Client: A methionine lies in the middle of the site, between two other methionines and an aspartate on the same helix. The target is an HTH marR-type domain-containing protein from Neomicrococcus, or possibly one domain of it.

The target sequence is: MEVDYSVNPASASGPNDPSAYRPDPQAFALINALQKFTIASDHYAQLVGGNNKMMQRDMYALRAIMQGSLAGESLSPTDLAKAVNLSTPATTALIDRLVKSGHVTRRASETDRRRVVLEATPKAAEDGRRMFMPLAMSLMTVIDRYSPEQIALLTEFISEAVDAVHRSAEASKVEE

The starting minibinder, 69 residues long, is: SSGIVRKNVKDPGDFKFLLELLIQYAKQKGNDEVVEKLEELEEKFEENGNTITDDMIDELDDLFDEARQ

Predicted complex (target, then binder):
């Protein structure tokens, strides 16, 4: 008679073991991959920004201004400061650089003439496409190897990850 | 179809960027039929004052899937 003793221990993680909630090791690899992608994307932005005499934060701010303008929700300087997480003086200096470079204009808000809003110029749109279309095309060659279902899953995951970053950033702000 | 465009395109800037990207991609692949359809969609978008419609999103979704074939 042959007896097969399967070991069914209680979980190696006891009730109060912090490690009992550890995700799969592949989840850590995914987090690390996201960090590597973020660093690589920042280096690319620094490279194309330097080639066009723009700081990386200037390019991110310009993108935020462009998105607001196209959505009909033009940003004020205060809105921009929140979007890029900068102080008021640093935001003013950033806006002044973008105005001087021809990428942004200030105008009075249509709903409150004392309120200033920021508009991206046509030069901003053209420069943005020139700087980032090559990266988008390179990414398309990678994406082309995936099925539509896989692309949809990846897109949803990245969108949720962006939301998580925003929530974490809000939770980390210091109130006065 | 995939519905990727509908789910992820939130404003006209996203739509225009994706449209231009797919035109470049289709040209690089030599897919002249898809390029022509995308350029026609671009004309519709511009004639509509750079405003997107549900039909435009559906058409771009279909062309995105077609461009990958």
């Amino acid at each position: 008679m042959e007896v097969d003793y399967s070991v069914n221990p209680a979980s190696a993680s006891g009730p109060n073991d912090p490690s009992a909630y550890r995700p799969d090791p592949q989840a850590f690899a995914l987090i690390n991959a996201l960090q590597k992608f973020t660093i690589a994307s920042d280096h690319y932005a620094q490279l194309v920004g330097g080639n066009n005499k723009m700081m990386q934060r200037d390019m991110y701010a310009l993108r935020a201004i462009m998105q607001g303008s196209l959505a009909g929700e033009s940003l004020s300087p205060t809105d921009l400061a929140k979007a890029v997480n900068l102080s008021t003086p640093a935001t003013t200096a950033l806006i002044d650089r973008l105005v001087k470079s021809g990428h942004v204009t200030r105008r009075a808000s249509e709903t409150d003439r004392r309120r200033v809003v920021l508009e991206a110029t046509p030069k901003a749109a053209e420069d943005g496409r020139r700087m980032f279309m090559p990266l988008a095309m390179s990414l398309m060659t990678v994406i082309d190897r995936y099925s539509p279902e896989q692309i949809a899953l990846l897109t949803e995951f990245i969108s949720e990850a962006v939301d998580a970053v925003h929530r974490s950033a809000e939770a980390s702000k210091v109130e006065e | 179809s995939s519905g990727i465009v509908r789910k992820n395109v939130k404003d006209p800037g996203d739509f225009k960027f994706l449209l231009e990207l797919l035109i470049q991609y289709a040209k690089q692949k030599g897919n002249d039929e898809v390029v022509e359809k995308l350029e026609e969609l671009e004309e519709k978008f511009e004639e509509n004052g750079n405003t997107i419609t549900d039909d435009m999103i559906d058409e771009l979704d279909d062309l995105f899937d077609e461009a990958r074939q």

How do they meet?

Consultant: That residue is the target's Met140. From binder helix 2, Phe17, Leu21 and Tyr25 cover the strip it forms with target Met133, Ala136 and Met137. At either end, binder Glu20 and Lys29 make salt bridges with target Arg129 and Asp144, respectively. Every structure and outcome here comes from a computed prediction, with nothing measured in a lab.

Client: What does mutating binder isoleucine 57 to alanine do?

Consultant: Predicted affinity rises, and this candidate becomes the parent sequence. Neither side chain at this helix 4 position keeps contact with the target. However, binder Phe64 now rests on target Met140, and binder Arg68 hydrogen-bonds to the backbone of target Ile143. The smaller residue may let helix 4 settle closer.

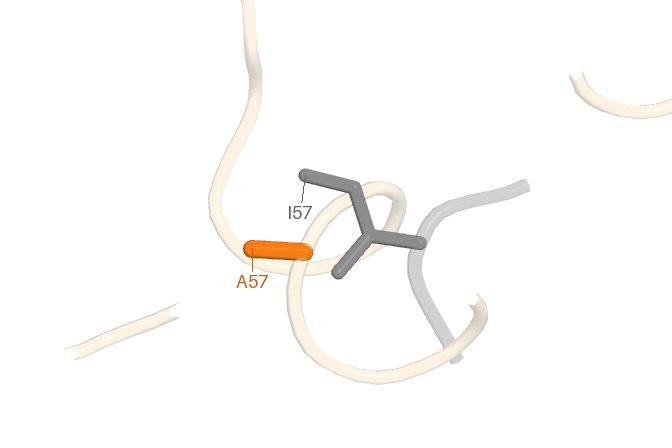
Isoleucine 57 to alanine, with the old side chain gray and the new orange; target residues, blue in close-ups, are too distant to appear here. Only one of the repeated predictions is pictured each time, with dashes for its possible hydrogen bonds; the text goes by what most predictions agree on, which may be fewer bonds.

Client: What about isoleucine 4 to phenylalanine with leucine 21 to methionine?

Consultant: That candidate is expected to be a far weaker binder, so it is dropped. In the parent sequence, Ile4 on helix 1 touches target Ile151 and Ala152, while Leu21 sits among the target's methionines. The mutant has no reliably modelled pose. Either snug hydrophobic fit could be sensitive to shape, but the effects cannot be separated.

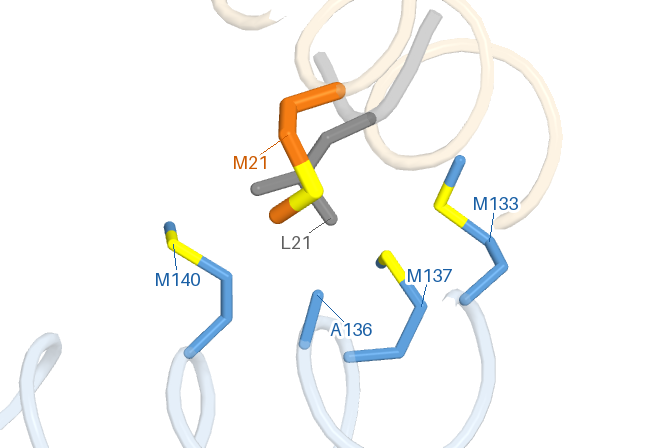
Leucine 21 to methionine, with target Met133, Ala136, Met137 and Met140.

Client: And glutamate 20 to aspartate with glutamine 24 to methionine?

Consultant: Predicted affinity falls, and the parent sequence stays. On helix 2, Asp20 keeps the salt bridge to target Arg129, and Met24 reaches target Met133 as well as Met137. Binder Arg68 loses its hydrogen bond to target Ile143. The shorter acid might shift the binder, though the local contacts show no obvious fault.

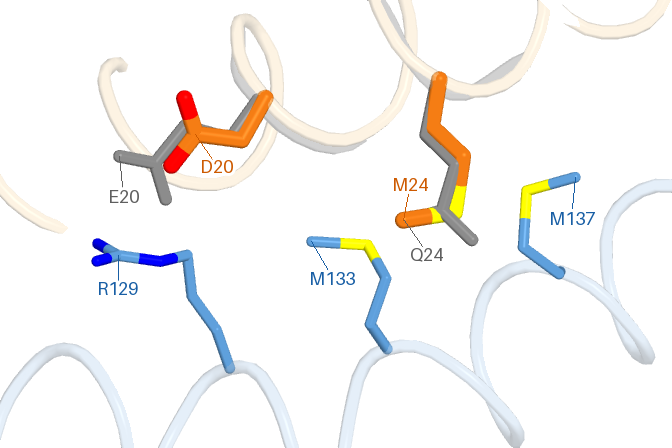
Glutamate 20 to aspartate and glutamine 24 to methionine, with target Arg129, Met133 and Met137.

Client: How does asparagine 8 to phenylalanine fare?

Consultant: It is predicted to strengthen binding and is carried forward. Asn8 on helix 1 touches only target Thr155, whereas the ring spans Thr155, Glu156 and Ser159, probably burying more surface. Binder Lys7 also gains a salt bridge to target Glu156, and binder Pro12 meets target Leu70.

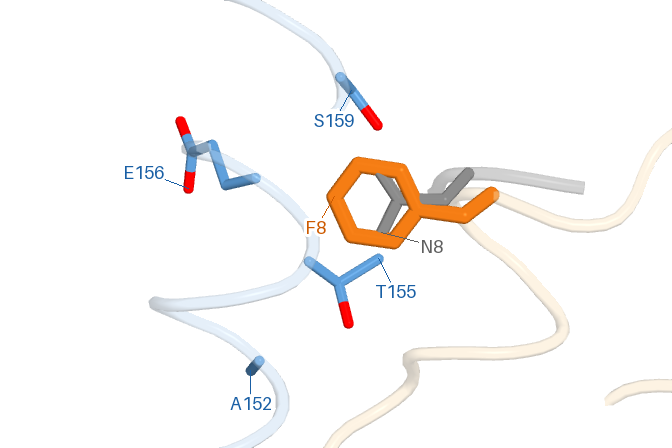
Asparagine 8 to phenylalanine, with target Ala152, Thr155, Glu156 and Ser159.

Client: What happens with phenylalanine 17 to alanine?

Consultant: Predicted affinity decreases sharply, so Phe17 stays. Its ring lies against target Phe132, Met133 and Ala136, and alanine holds none of those contacts. Binder Gln24 picks up target Met133, but that apparently cannot replace a large hydrophobic anchor.

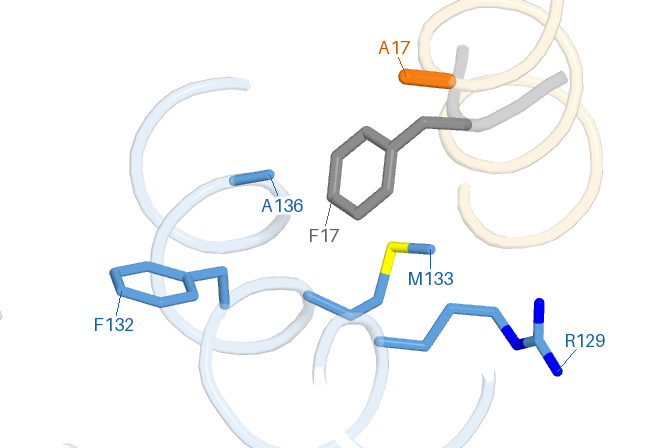
Phenylalanine 17 to alanine, with target Arg129, Phe132, Met133 and Ala136.

Client: And leucine 22 to isoleucine?

Consultant: This is predicted to weaken binding greatly and is discarded. Leu22 only grazes target Met140, and isoleucine makes no lasting contact. Binder Gln24 and Tyr25 gain some packing, but the salt bridges to target Glu156 and Asp144 from binder Lys7 and Lys29 disappear, as does binder Pro12's contact. Branching nearer the backbone may disturb how helix 2 sits within the binder.

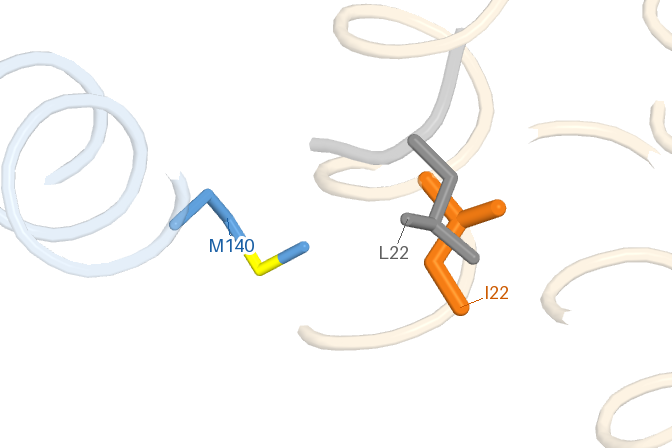
Leucine 22 to isoleucine, with target Met140.

Client: What about aspartate 11 to glutamate with glycine 13 to leucine?

Consultant: Predicted affinity increases, and both enter the parent sequence. Before, these positions merely brush target Gln67 and Leu70. Now Glu11, in a loop, pairs with target Arg63. Leu13 on helix 2 nestles against target Arg63, Met66, Gln67 and Leu70, its backbone hydrogen-bonding to Gln67. Binder Lys16 and Asn50 also reach target Leu70. Leucine plausibly fills space that glycine leaves empty, though this candidate alone cannot divide the credit.

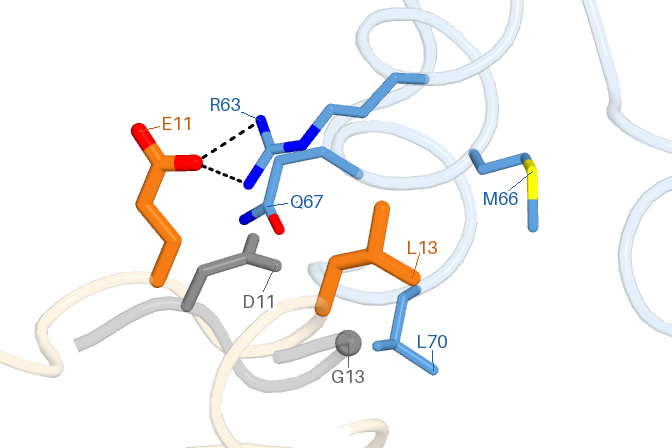
Aspartate 11 to glutamate and glycine 13 to leucine, with target Arg63, Met66, Gln67 and Leu70.

Client: What does asparagine 50 to tyrosine do?

Consultant: Predicted affinity is about level, so the parent sequence stands. This loop position still touches target Leu70 but loses the hydrogen bond to its backbone, and binder Lys16 comes near the like-charged target Arg129. The ring may offset those costs, or they may simply be small.

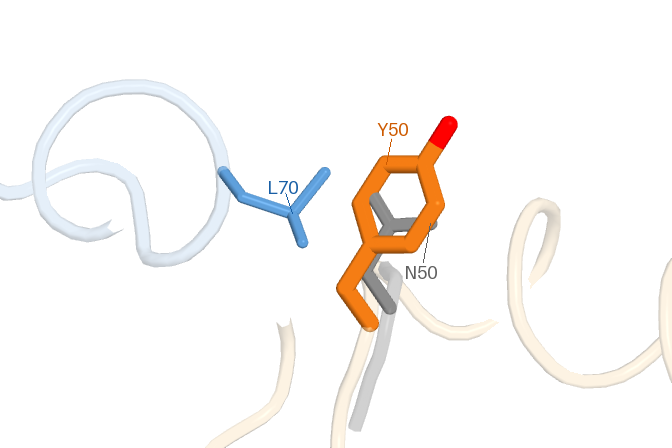
Asparagine 50 to tyrosine, with target Leu70.

Client: And glutamine 24 to lysine?

Consultant: Binding is predicted to stay much the same, and Gln24 remains. Lysine adds target Met133 to the existing Met137 contact, presumably through its long carbon chain, with no evident benefit.

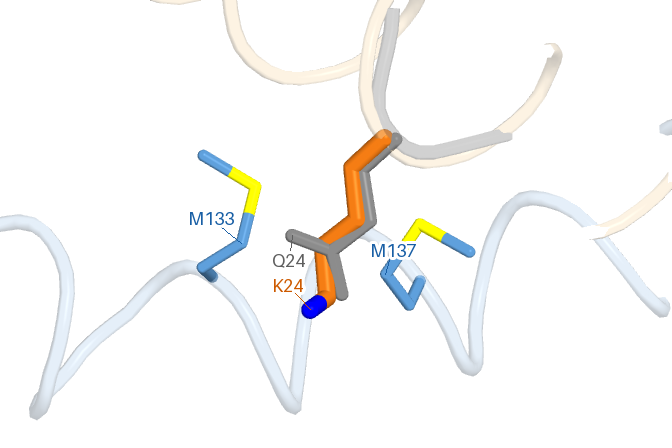
Glutamine 24 to lysine, with target Met133 and Met137.

Client: How about glutamine 28 to glutamate?

Consultant: The candidate is expected to bind about equally well and is not adopted. On helix 2, glutamine skims target Met137 while glutamate rests against it, but the new charge finds no target partner.

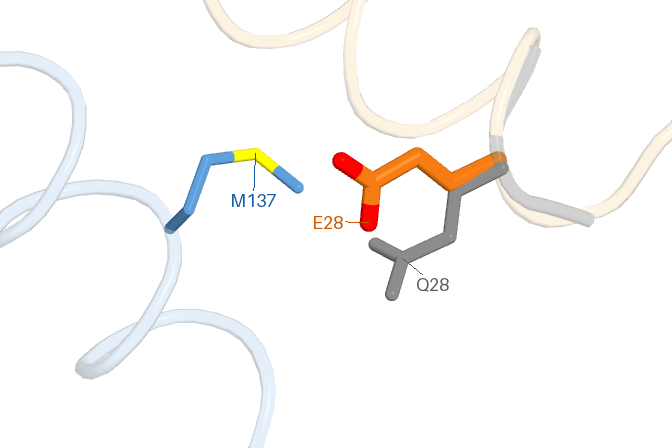
Glutamine 28 to glutamate, with target Met137.

Client: And aspartate 14 to glutamate?

Consultant: Predicted affinity holds steady, so Asp14 stays on helix 2. Either acid forms a salt bridge with target Arg63, suggesting that length matters little here. Binder Glu11 gains contact with target Gln67, while binder Phe17 loses target Phe132.

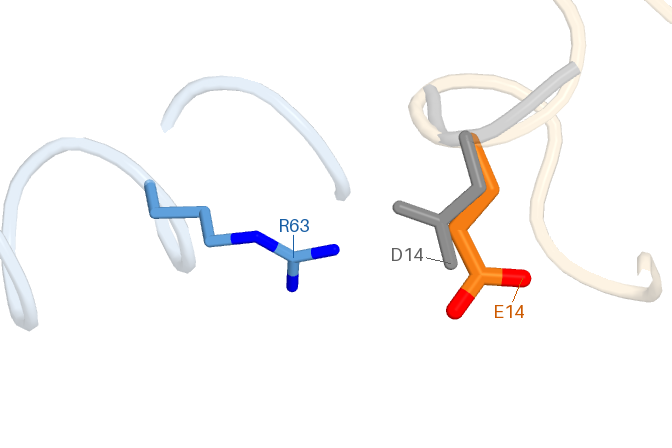
Aspartate 14 to glutamate, with target Arg63.

Client: What about returning glutamate 11 to aspartate?

Consultant: Predicted affinity is essentially unchanged, and the parent sequence keeps Glu11. Aspartate also pairs with target Arg63 and touches target Gln67, although binder Leu13 loses its backbone hydrogen bond. Because this undoes half of the earlier double mutation, it points to Leu13 as the source of that gain.

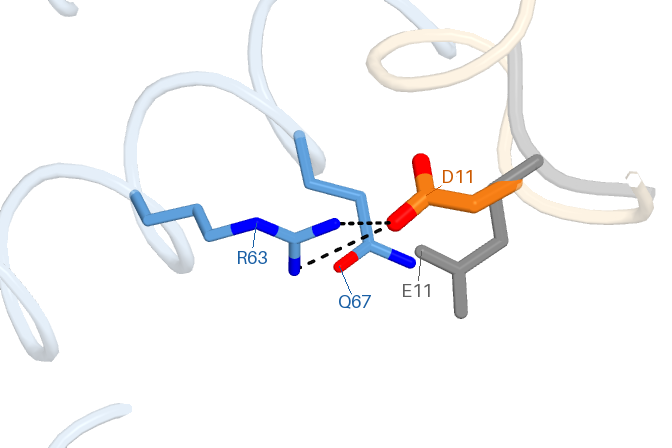
Glutamate 11 to aspartate, with target Arg63 and Gln67.

Client: What happens with glutamate 20 to glutamine and arginine 68 to tyrosine?

Consultant: Predicted affinity falls steeply, and neither is kept. Neutral Gln20 gives up the salt bridge to target Arg129. On helix 4, Arg68 pairs with target Asp144 and hydrogen-bonds to the target backbone at Ile143, Asp144 and Tyr146, whereas tyrosine only leans on Ile143 and Asp144. Binder Phe64 also leaves target Met140. Losing either charged anchor could explain the result.

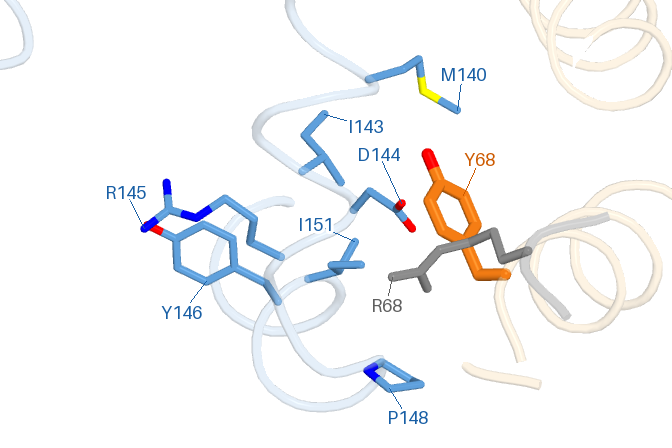
Arginine 68 to tyrosine, with target residues including Met140, Ile143, Asp144 and Tyr146.

Client: And lysine 16 to arginine with leucine 21 to phenylalanine?

Consultant: This is expected to be a much weaker binder, leaving the parent sequence in place. Arg16 still touches target Leu70, and Phe21 keeps leucine's neighbours. However, binder Phe17 abandons target Phe132, Met133 and Ala136 for target Met66. The new ring, a helical turn away, may crowd it out, though neither mutation is tested alone.

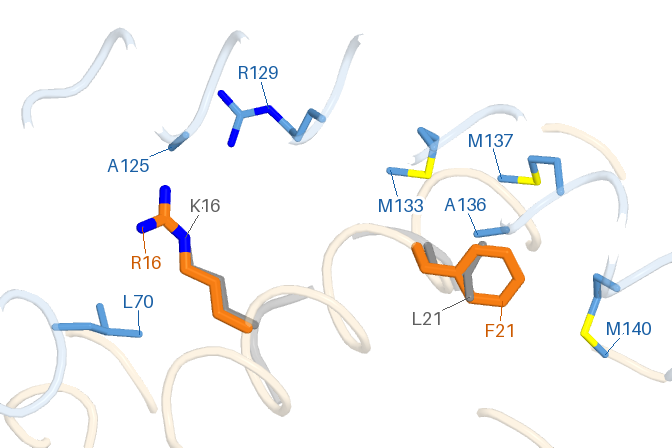
Lysine 16 to arginine and leucine 21 to phenylalanine, with target residues including Leu70, Met133, Ala136, Met137 and Met140.

Client: What does glutamine 24 to glutamate do?

Consultant: Predicted affinity hardly moves, so Gln24 is retained. Glutamate keeps the contact with target Met137 and adds a salt bridge to target Arg129. That may add little because binder Glu20 already pairs with this arginine.

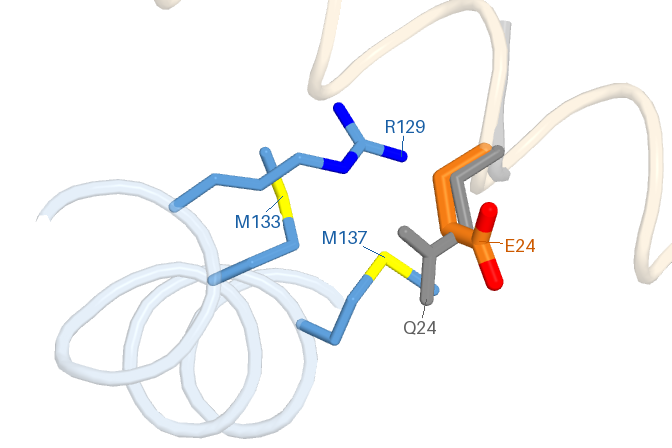
Glutamine 24 to glutamate, with target Arg129, Met133 and Met137.

Client: Which candidate is best overall?

Consultant: The one combining isoleucine 57 to alanine, asparagine 8 to phenylalanine, aspartate 11 to glutamate and glycine 13 to leucine. It is expected to be a far stronger binder than the start, and its interface is confidently modelled.

Its sequence is: SSGIVRKFVKEPLDFKFLLELLIQYAKQKGNDEVVEKLEELEEKFEENGNTITDDMADELDDLFDEARQ

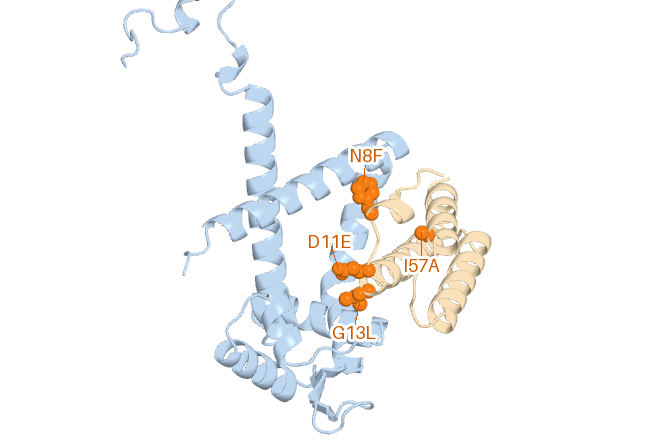
The final complex, with the target pale blue, the binder pale orange and side chains that differ from the start as orange spheres.

Client: So what does this target want from a binder?

Consultant: The predictions favor a hydrophobic centre, with binder Phe17 against target Phe132 and Met133, and binder Leu21, Tyr25 and Phe64 around target Met140. They reward extending it with an aromatic ring at binder position 8, over target Thr155 to Ser159, and a leucine at 13, beside target Met66 and Leu70.

Around that centre, the favored design matches charges: binder Glu20 to target Arg129, binder Lys29 and Arg68 to target Asp144, and binder Lys7 to target Glu156. Either acid at binder positions 11 and 14 suits target Arg63. Away from direct contact, the predictions prefer alanine at 57 and leucine at 22, while the single mutations at 24, 28 and 50 make little difference.

They disfavor shrinking binder Phe17 to alanine or placing isoleucine at 22. With less certainty, because those mutations come in pairs, they also argue against replacing binder Leu21, enlarging Ile4, shortening or neutralizing Glu20, and giving up Arg68.